Q: What chemical problem does this site pose for a binder?

A: The target, a bacterial universal stress protein, presents a helix crowded with both positive and negative charges, next to a loop and a strand. A binder has to pair with those charges while fitting the nonpolar groups among them. All structures and binding outcomes here are computed, not measured.

Q: The target sequence is: MVCYQDTDVAKATLKLSQKYAKEWHVAIDVVSTFKREEPLAIPEVKRMEDEFHVQIKEQFINSDIPYHAHLLVDIYSSGEQLVKFSEGKDYEFIFIGISKRSKVGKLLFGSTAQYIILNAPFPVITVNGLGR

The starting binder, a nanobody, is: QVQLVESGGGLVQAGGSLRLSCAASRSVFNIVDMGWYRQAPGKQRELVADISSSGRIKYADSVKGRFTIARDNAKNTAYLQMNSLKPEDTAVYYCNAVIRYNGAEQLWGQGTQVTVSS

Co-folded model of the target and the binder:
């Protein structure tokens, strides 16, 4: 499972995950979230999903790795939605991109990354902007 | 099981025209987009043209003004009209679609050869 949240770090995360998926002969679930504060019309949610699905397709044009793209739209935080989506699945790894948040060096993760690391039911691999 | 079936490729002289079509083999409730990619020997697949269900169109710069994409949503079919063909357009042309059935995934056709002779 790849958590696709920040465009630049998420692209690096997705590239790295494809290398592992090839070695392990597995597919990738690419999952992004949108936290809604108020109800959204069904046609608007479908447009958001379609835009996301096309964006992810572009990352796999020259790849043989099977994938499924999911956009989650709910009132819950991104971390809550991602952990809940992963429950009852059969993943080898959960991949998440990380960005620096603090100059003090104690907390390098956003709230979403921190929640997933603490609560996810599978091994978590963190990827920085270097694709490592 | 859904398959994409391409047709309309072949050999044509420079300056000539071809029309490619791509049809889904079964009814699909939600095709997000349909399009054409091409691959010349030793190169990566590259976009040729893409059309969304809402009619938004994207062309590669190399084909703008020469190629036209259209979509018949009722038939789940895309068409690529290729005019003023050049030897550099020689490639295998792949139909691509994004479908939404259980999550979103992409489908590829088997490819059709287009050869443009000088």
């Amino acid at each position: 499972m790849v958590c696709y949240q920040d465009t630049d770090v998420a692209k690096a995360t997705l590239k790295l995950s494809q290398k592992y998926a090839k070695e392990w002969h597995v597919a990738i679930d690419v999952v992004s979230t949108f936290k809604r504060e108020e109800p959204l019309a069904i046609p608007e949610v479908k447009r958001m999903e379609d835009e996301f699905h096309v964006q992810i397709k572009e990352q796999f044009i020259n790849s043989d790795i099977p994938y499924h793209a999911h956009l989650l739209v709910d009132i819950y935080s991104s971390g809550e939605q991602l952990v809940k989506f992963s429950e009852g699945k059969d993943y080898e790894f959960i991949f998440i991109g990380i960005s620096k948040r603090s100059k003090v060096g104690k907390l390098l993760f956003g709230s979403t990354a921190q929640y997933i690391i603490l609560n996810a039911p599978f091994p978590v691999i963190t990827v920085n902007g270097l694709g490592r | 099981q859904v398959q994409l079936v391409e047709s309309g490729g072949g050999l044509v002289q420079a300056g000539g025209s071809l029309r490619l079509s791509c049809a889904a083999s079964r009814s699909v409730f939600n095709i997000v987009d349909m399009g054409w990619y091409r691959q010349a020997p030793g190169k990566q697949r590259e976009l040729v043209a893409d059309i969304s269900s809402s009619g938004r169109i994207k062309y590669a710069d190399s084909v703008k003004g020469r190629f036209t994409i259209a979509r018949d949503n009722a038939k789940n079919t895309a068409y690529l009209q290729m005019n003023s063909l050049k030897p550099e357009d020689t490639a295998v042309y792949y139909c691509n679609a994004v479908i939404r059935y259980n999550g979103a995934e992409q489908l590829w056709g088997q490819g059709t050869q287009v050869t443009v002779s000088s």

How does it sit?

A: Numbering runs sequentially along each chain, not by an antibody scheme. The binder's Asp33 and Asp50 form salt bridges with target Lys57, its CDR3 loop lies across the helix and strand, and its framework meets target Ile61 and Asn62. This design is the baseline until a trial beats it.

Q: Do the binder mutations Arg100 to Gly and Ala104 to Gln tend to improve or spoil binding?

A: They are predicted to spoil it badly. In CDR3, Arg100 pairs with target Glu49, and Ala104 rests on target His53. Glycine cannot make that salt bridge, but the variant has no reliable placement and neither mutation can be singled out.

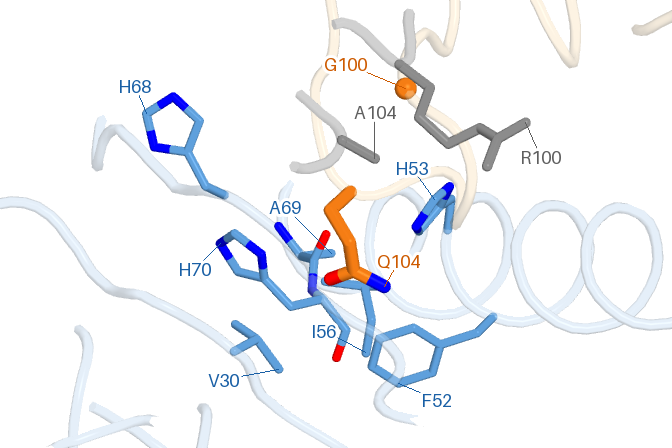
Arg100 to Gly and Ala104 to Gln, overlaid on the baseline pose near target Phe52, His53 and Ala69, with old side chains gray, new ones orange and target residues blue. These views use one predicted model apiece and draw its polar contacts as dashes; the description keeps to bonds found in a majority of the models.

Q: Should Asn96 to Pro with Val98 to Gly bind worse than the baseline?

A: Yes, far worse in the prediction, with no dependable pose. Both lie at the base of CDR3, where Val98 leans on target Lys57 and Asn96 grazes it. Proline restricts a backbone and glycine loosens it, so either could disturb the loop.

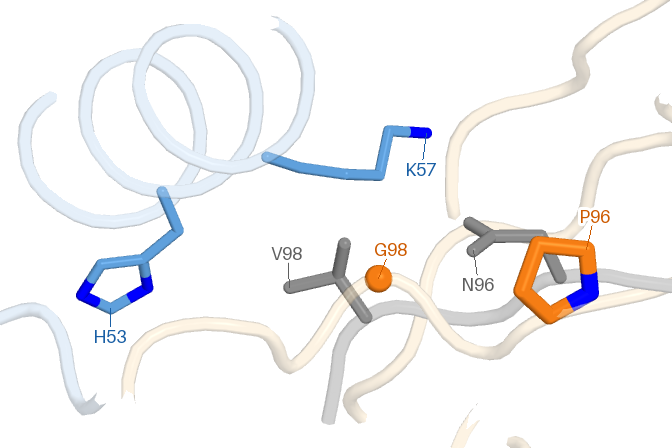
Asn96 to Pro and Val98 to Gly, overlaid on the baseline pose beside target His53 and Lys57.

Q: What would you expect Val32 to Ile to do?

A: Probably nothing to predicted binding, so the baseline stays. This CDR1 residue keeps touching target Asp50 and now reaches target His53. Binder Arg100 loses its contact with that histidine and binder Gln106 loses a hydrogen bond, which may cancel the gain.

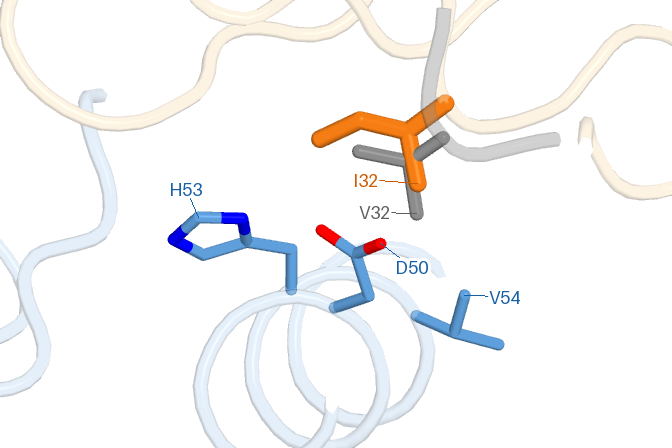
Val32 to Ile beside target Asp50, His53 and Val54.

Q: Does Arg100 to Tyr improve binding, or is it a liability?

A: It's a predicted liability, and the pose becomes uncertain. Tyrosine removes a positive charge near target Lys46, but it cannot form the salt bridge to target Glu49, which probably matters more.

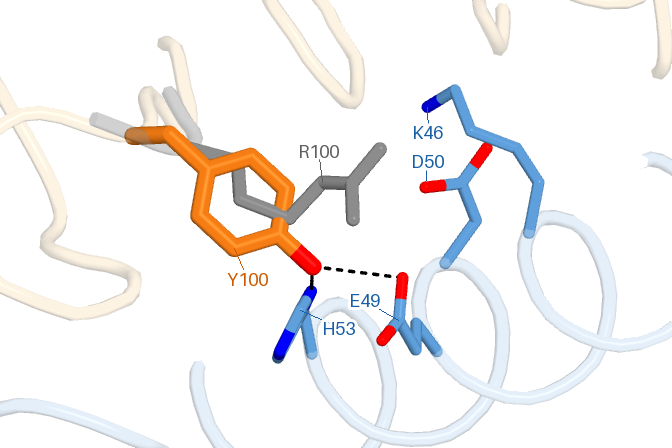
Arg100 to Tyr near target Lys46, Glu49 and His53.

Q: Do Asp50 to Gln and Asn102 to Leu make the binder less effective?

A: Yes, much less, according to the model, which finds no convincing arrangement. Binder Asp50 in CDR2 gives up the charge that pairs with target Lys57. Asn102 in CDR3 only brushes target His68 and His70, so the charge is the likelier cause, though that is an inference.

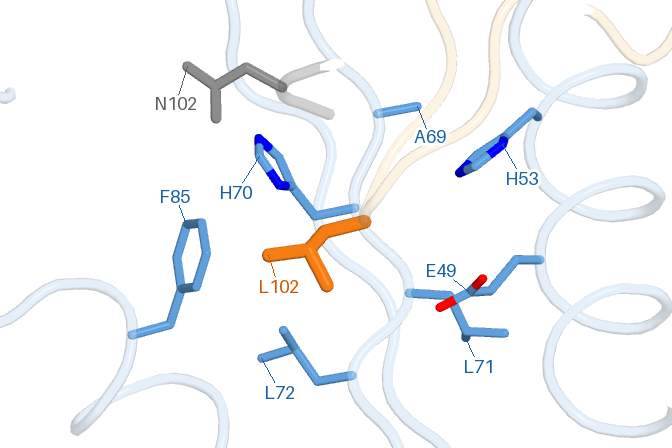
Asn102 to Leu, overlaid on the baseline pose near target Ala69, His70 and Leu71.

Q: What happens with Asp33 to Asn and Ala104 to Leu?

A: Predicted binding gets much weaker, and the placement is unresolved. Asparagine neutralizes the binder's other partner for target Lys57, while leucine adds branched bulk next to target His53. Either could be responsible.

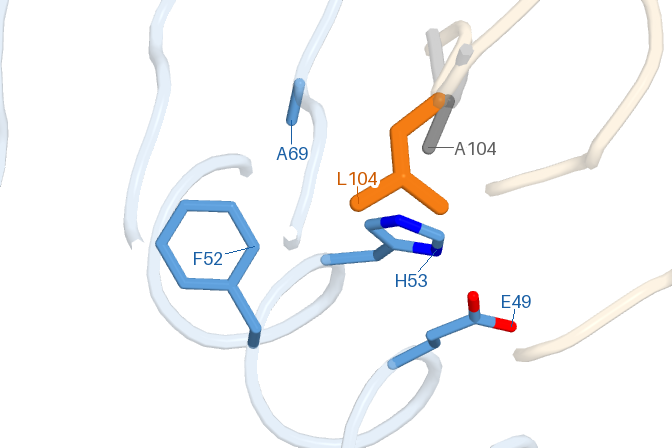
Ala104 to Leu, overlaid on the baseline pose near target Phe52, His53 and Ala69.

Q: Do Val32 to Ala and Lys58 to Arg help or spoil binding?

A: They spoil it severely in this prediction. Alanine trims the side chain touching target Asp50, and arginine keeps the charge of a CDR2 lysine that just reaches target Glu58. With no trustworthy pose, the contacts don't explain so large a drop.

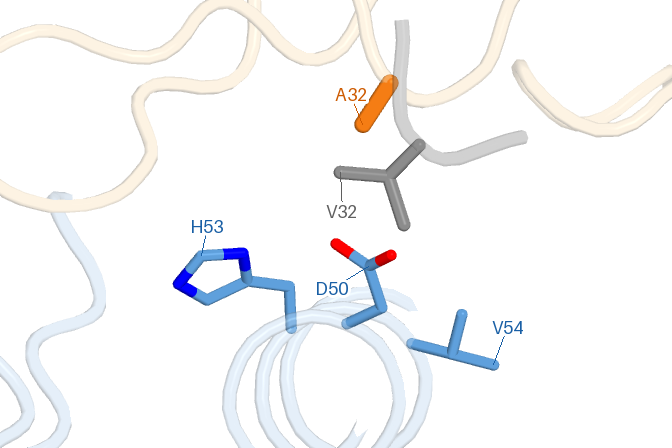
Val32 to Ala beside target Asp50, His53 and Val54.

Q: Should Asn30 to Tyr with Asn96 to Gly fall below the baseline?

A: Yes, it is predicted to fall far below, without a settled pose. Asn30 in CDR1 has no lasting target contact and Asn96 only skims target Lys57, so altered loop shape is a possible cause.

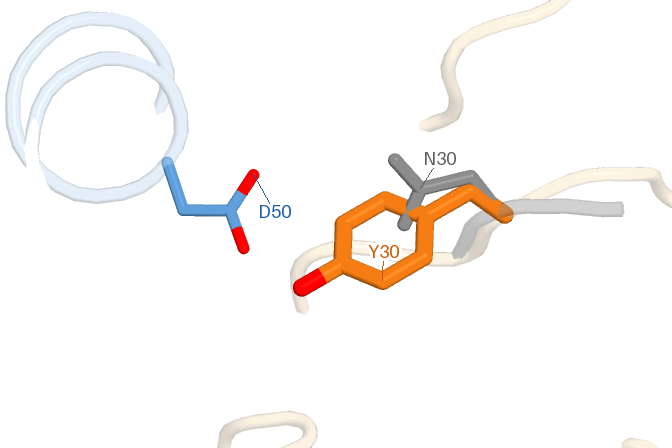
Asn30 to Tyr, overlaid on the baseline pose near target Asp50.

Q: What would you expect from Ser52 to Thr and Arg100 to Lys?

A: Stronger predicted binding, and both are carried into a new baseline. Lys100 keeps the contacts with target Glu49 and His53 without arginine's close approach to positive target Lys46. Binder Asn96 also gains a hydrogen bond to target Lys57. Reduced repulsion is a plausible reason, but Thr52 in CDR2 could contribute despite making no steady contact.

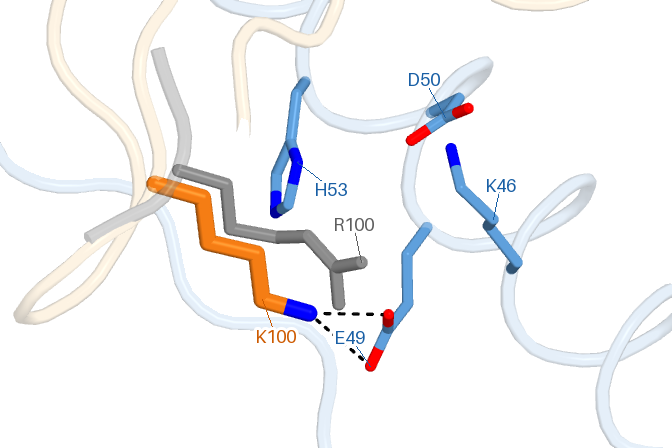
Arg100 to Lys near target Lys46, Glu49 and His53.

Q: Is Val32 to Ile with Gly103 to Ser an improvement or a liability?

A: A liability, as modelled. Isoleucine again reaches target His53, while position 103 in CDR3 shifts its faint contact from target Ala69 and His70 to His68. Binder Glu105 loses its hydrogen bond to that His68, and binder Gln106 leaves target Lys57, suggesting a less favorable fit of the loop.

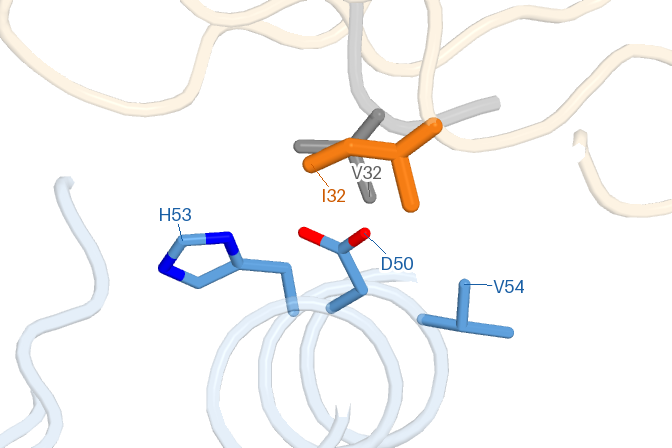
Val32 to Ile against target Asp50, His53 and Val54.

Q: Does Ala104 to Leu alone make the binder less effective?

A: Yes, far less in the prediction, with no credible placement. Ala104 touches target His53 and makes a backbone hydrogen bond to target Ala69. Leucine's branched shape may fit poorly between them.

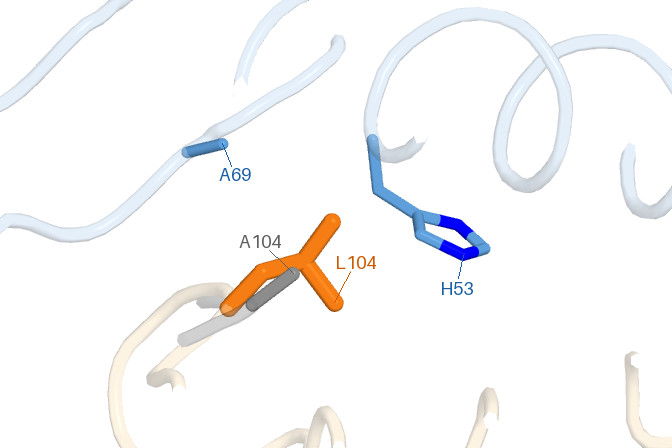
Ala104 to Leu beside target His53 and Ala69.

Q: What happens with Val32 to Pro?

A: Computed binding weakens sharply, and no clear pose emerges. Valine lies against target Asp50. Proline removes a backbone hydrogen-bond donor and may bend CDR1 out of shape.

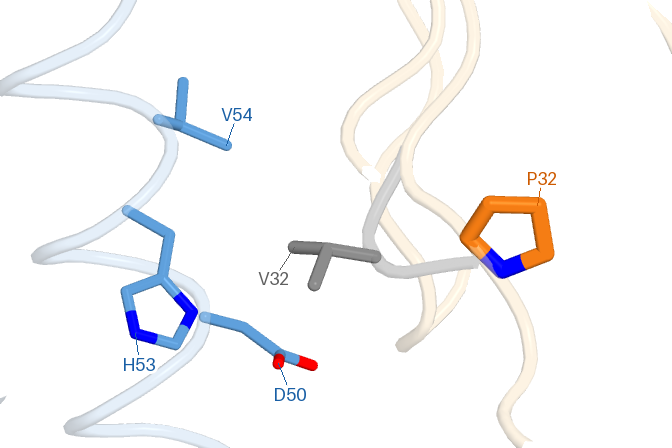
Val32 to Pro, overlaid on the baseline pose near target Asp50, His53 and Val54.

Q: Do Val32 to Ile and Val98 to Ile tend to improve or spoil binding?

A: They are predicted to spoil it. Both now touch target His53, and Ile98 also reaches target Val54 while staying on Lys57. The added contacts don't explain the decline, although crowding against the helix is possible.

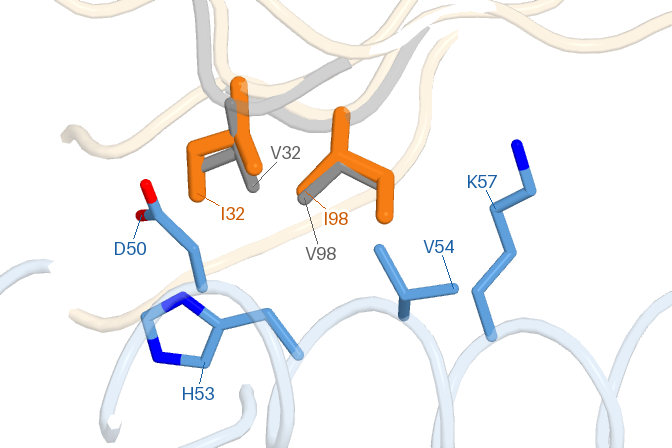
Val32 to Ile and Val98 to Ile along target Asp50, His53, Val54 and Lys57.

Q: Should Ala104 to Trp bind worse than the baseline?

A: No, it is expected to bind better, and it becomes the baseline. Tryptophan keeps the backbone bond to target Ala69 and spreads over target Glu49, Phe52, His53, Ala69, His70 and Leu71. Its flat ring seems to fit between helix and strand in a way leucine cannot. Binder Asp33 trades its salt bridge with target Lys57 for a hydrogen bond to His53, which binder Lys100 no longer touches.

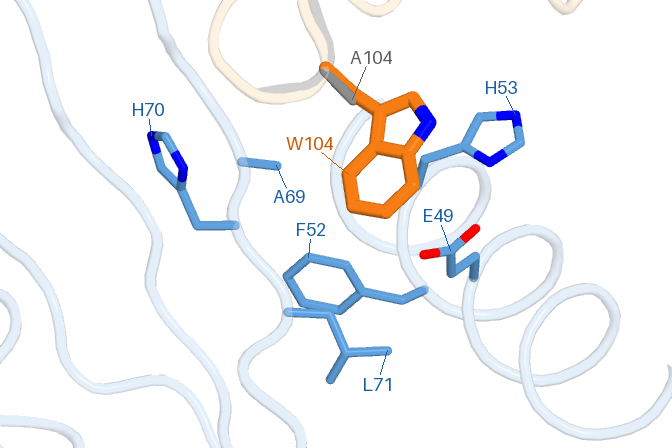
Ala104 to Trp among target Glu49, Phe52, His53, Ala69, His70 and Leu71.

Q: What would you expect of Asp33 to His with Trp104 to Leu?

A: Much weaker predicted binding, with the pose in doubt. The pair replaces both the acid bonded to target His53 and the broad ring. Leucine's earlier result makes it a suspect, but histidine's share is unknown.

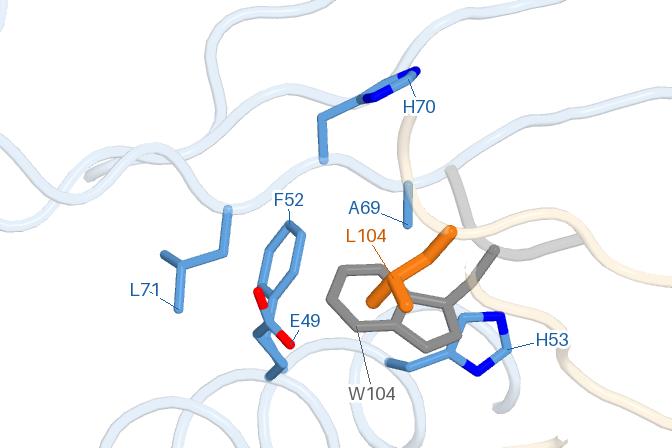
Trp104 to Leu near target Phe52, His53, Ala69 and Leu71.

Q: On this baseline, are Val32 to Ala and Lys58 to Arg an improvement or a liability?

A: A predicted improvement, and both are kept. Ala32 still touches target His53, while Arg58 lies on target Val54 and forms a salt bridge with Glu58, despite nearing positive Lys57. Binder Asp33 returns to that lysine and binder Tyr37 hydrogen-bonds to target Glu58, though binder Asn96 and Glu105 lose hydrogen bonds. The same pair fares badly on the starting design, so its value appears to depend on the intervening mutations.

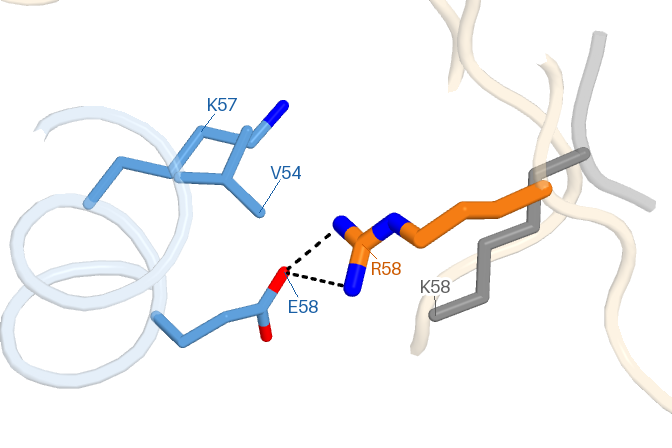
Lys58 to Arg beside target Val54, Lys57 and Glu58.

Q: Which design is best overall?

A: That one, carrying Ala32, Thr52, Arg58, Lys100 and Trp104. It is predicted to bind far better than the start, although its modelled interface is only moderately certain.

Its sequence is: QVQLVESGGGLVQAGGSLRLSCAASRSVFNIADMGWYRQAPGKQRELVADITSSGRIRYADSVKGRFTIARDNAKNTAYLQMNSLKPEDTAVYYCNAVIKYNGWEQLWGQGTQVTVSS

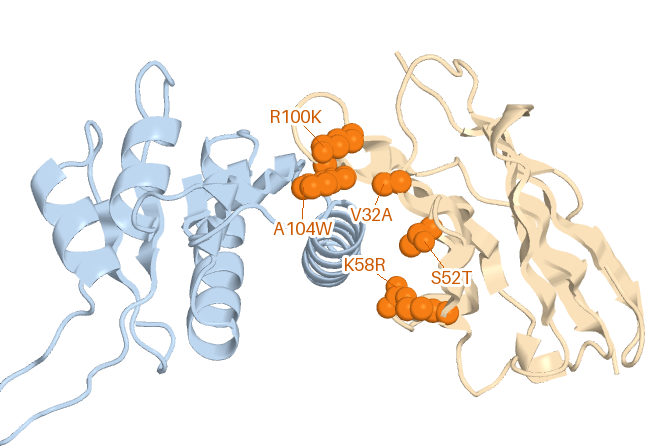
The whole final complex, with the target pale blue, the binder pale orange and side chains that differ from the start as orange spheres.

Q: What does this target want from a binder?

A: Most clearly, the predictions favor tryptophan at binder position 104, packed between helix and strand with its backbone bonded to target Ala69. They favor lysine at 100 for target Glu49 and, with Trp104 and Ala32 present, arginine at 58 for target Glu58. Acids at 33 and 50 suit target Lys57, though they are only ever replaced alongside other mutations. Binder Tyr37, Arg45 and Trp108 cover target Ile61, and valine at 98 is enough against the helix.

The predictions disfavor leucine at 104, tyrosine at 100, proline at 32 and the glycine or proline combinations tried at the base of CDR3. Extra bulk at 32 and 98 adds contacts without improving predicted binding.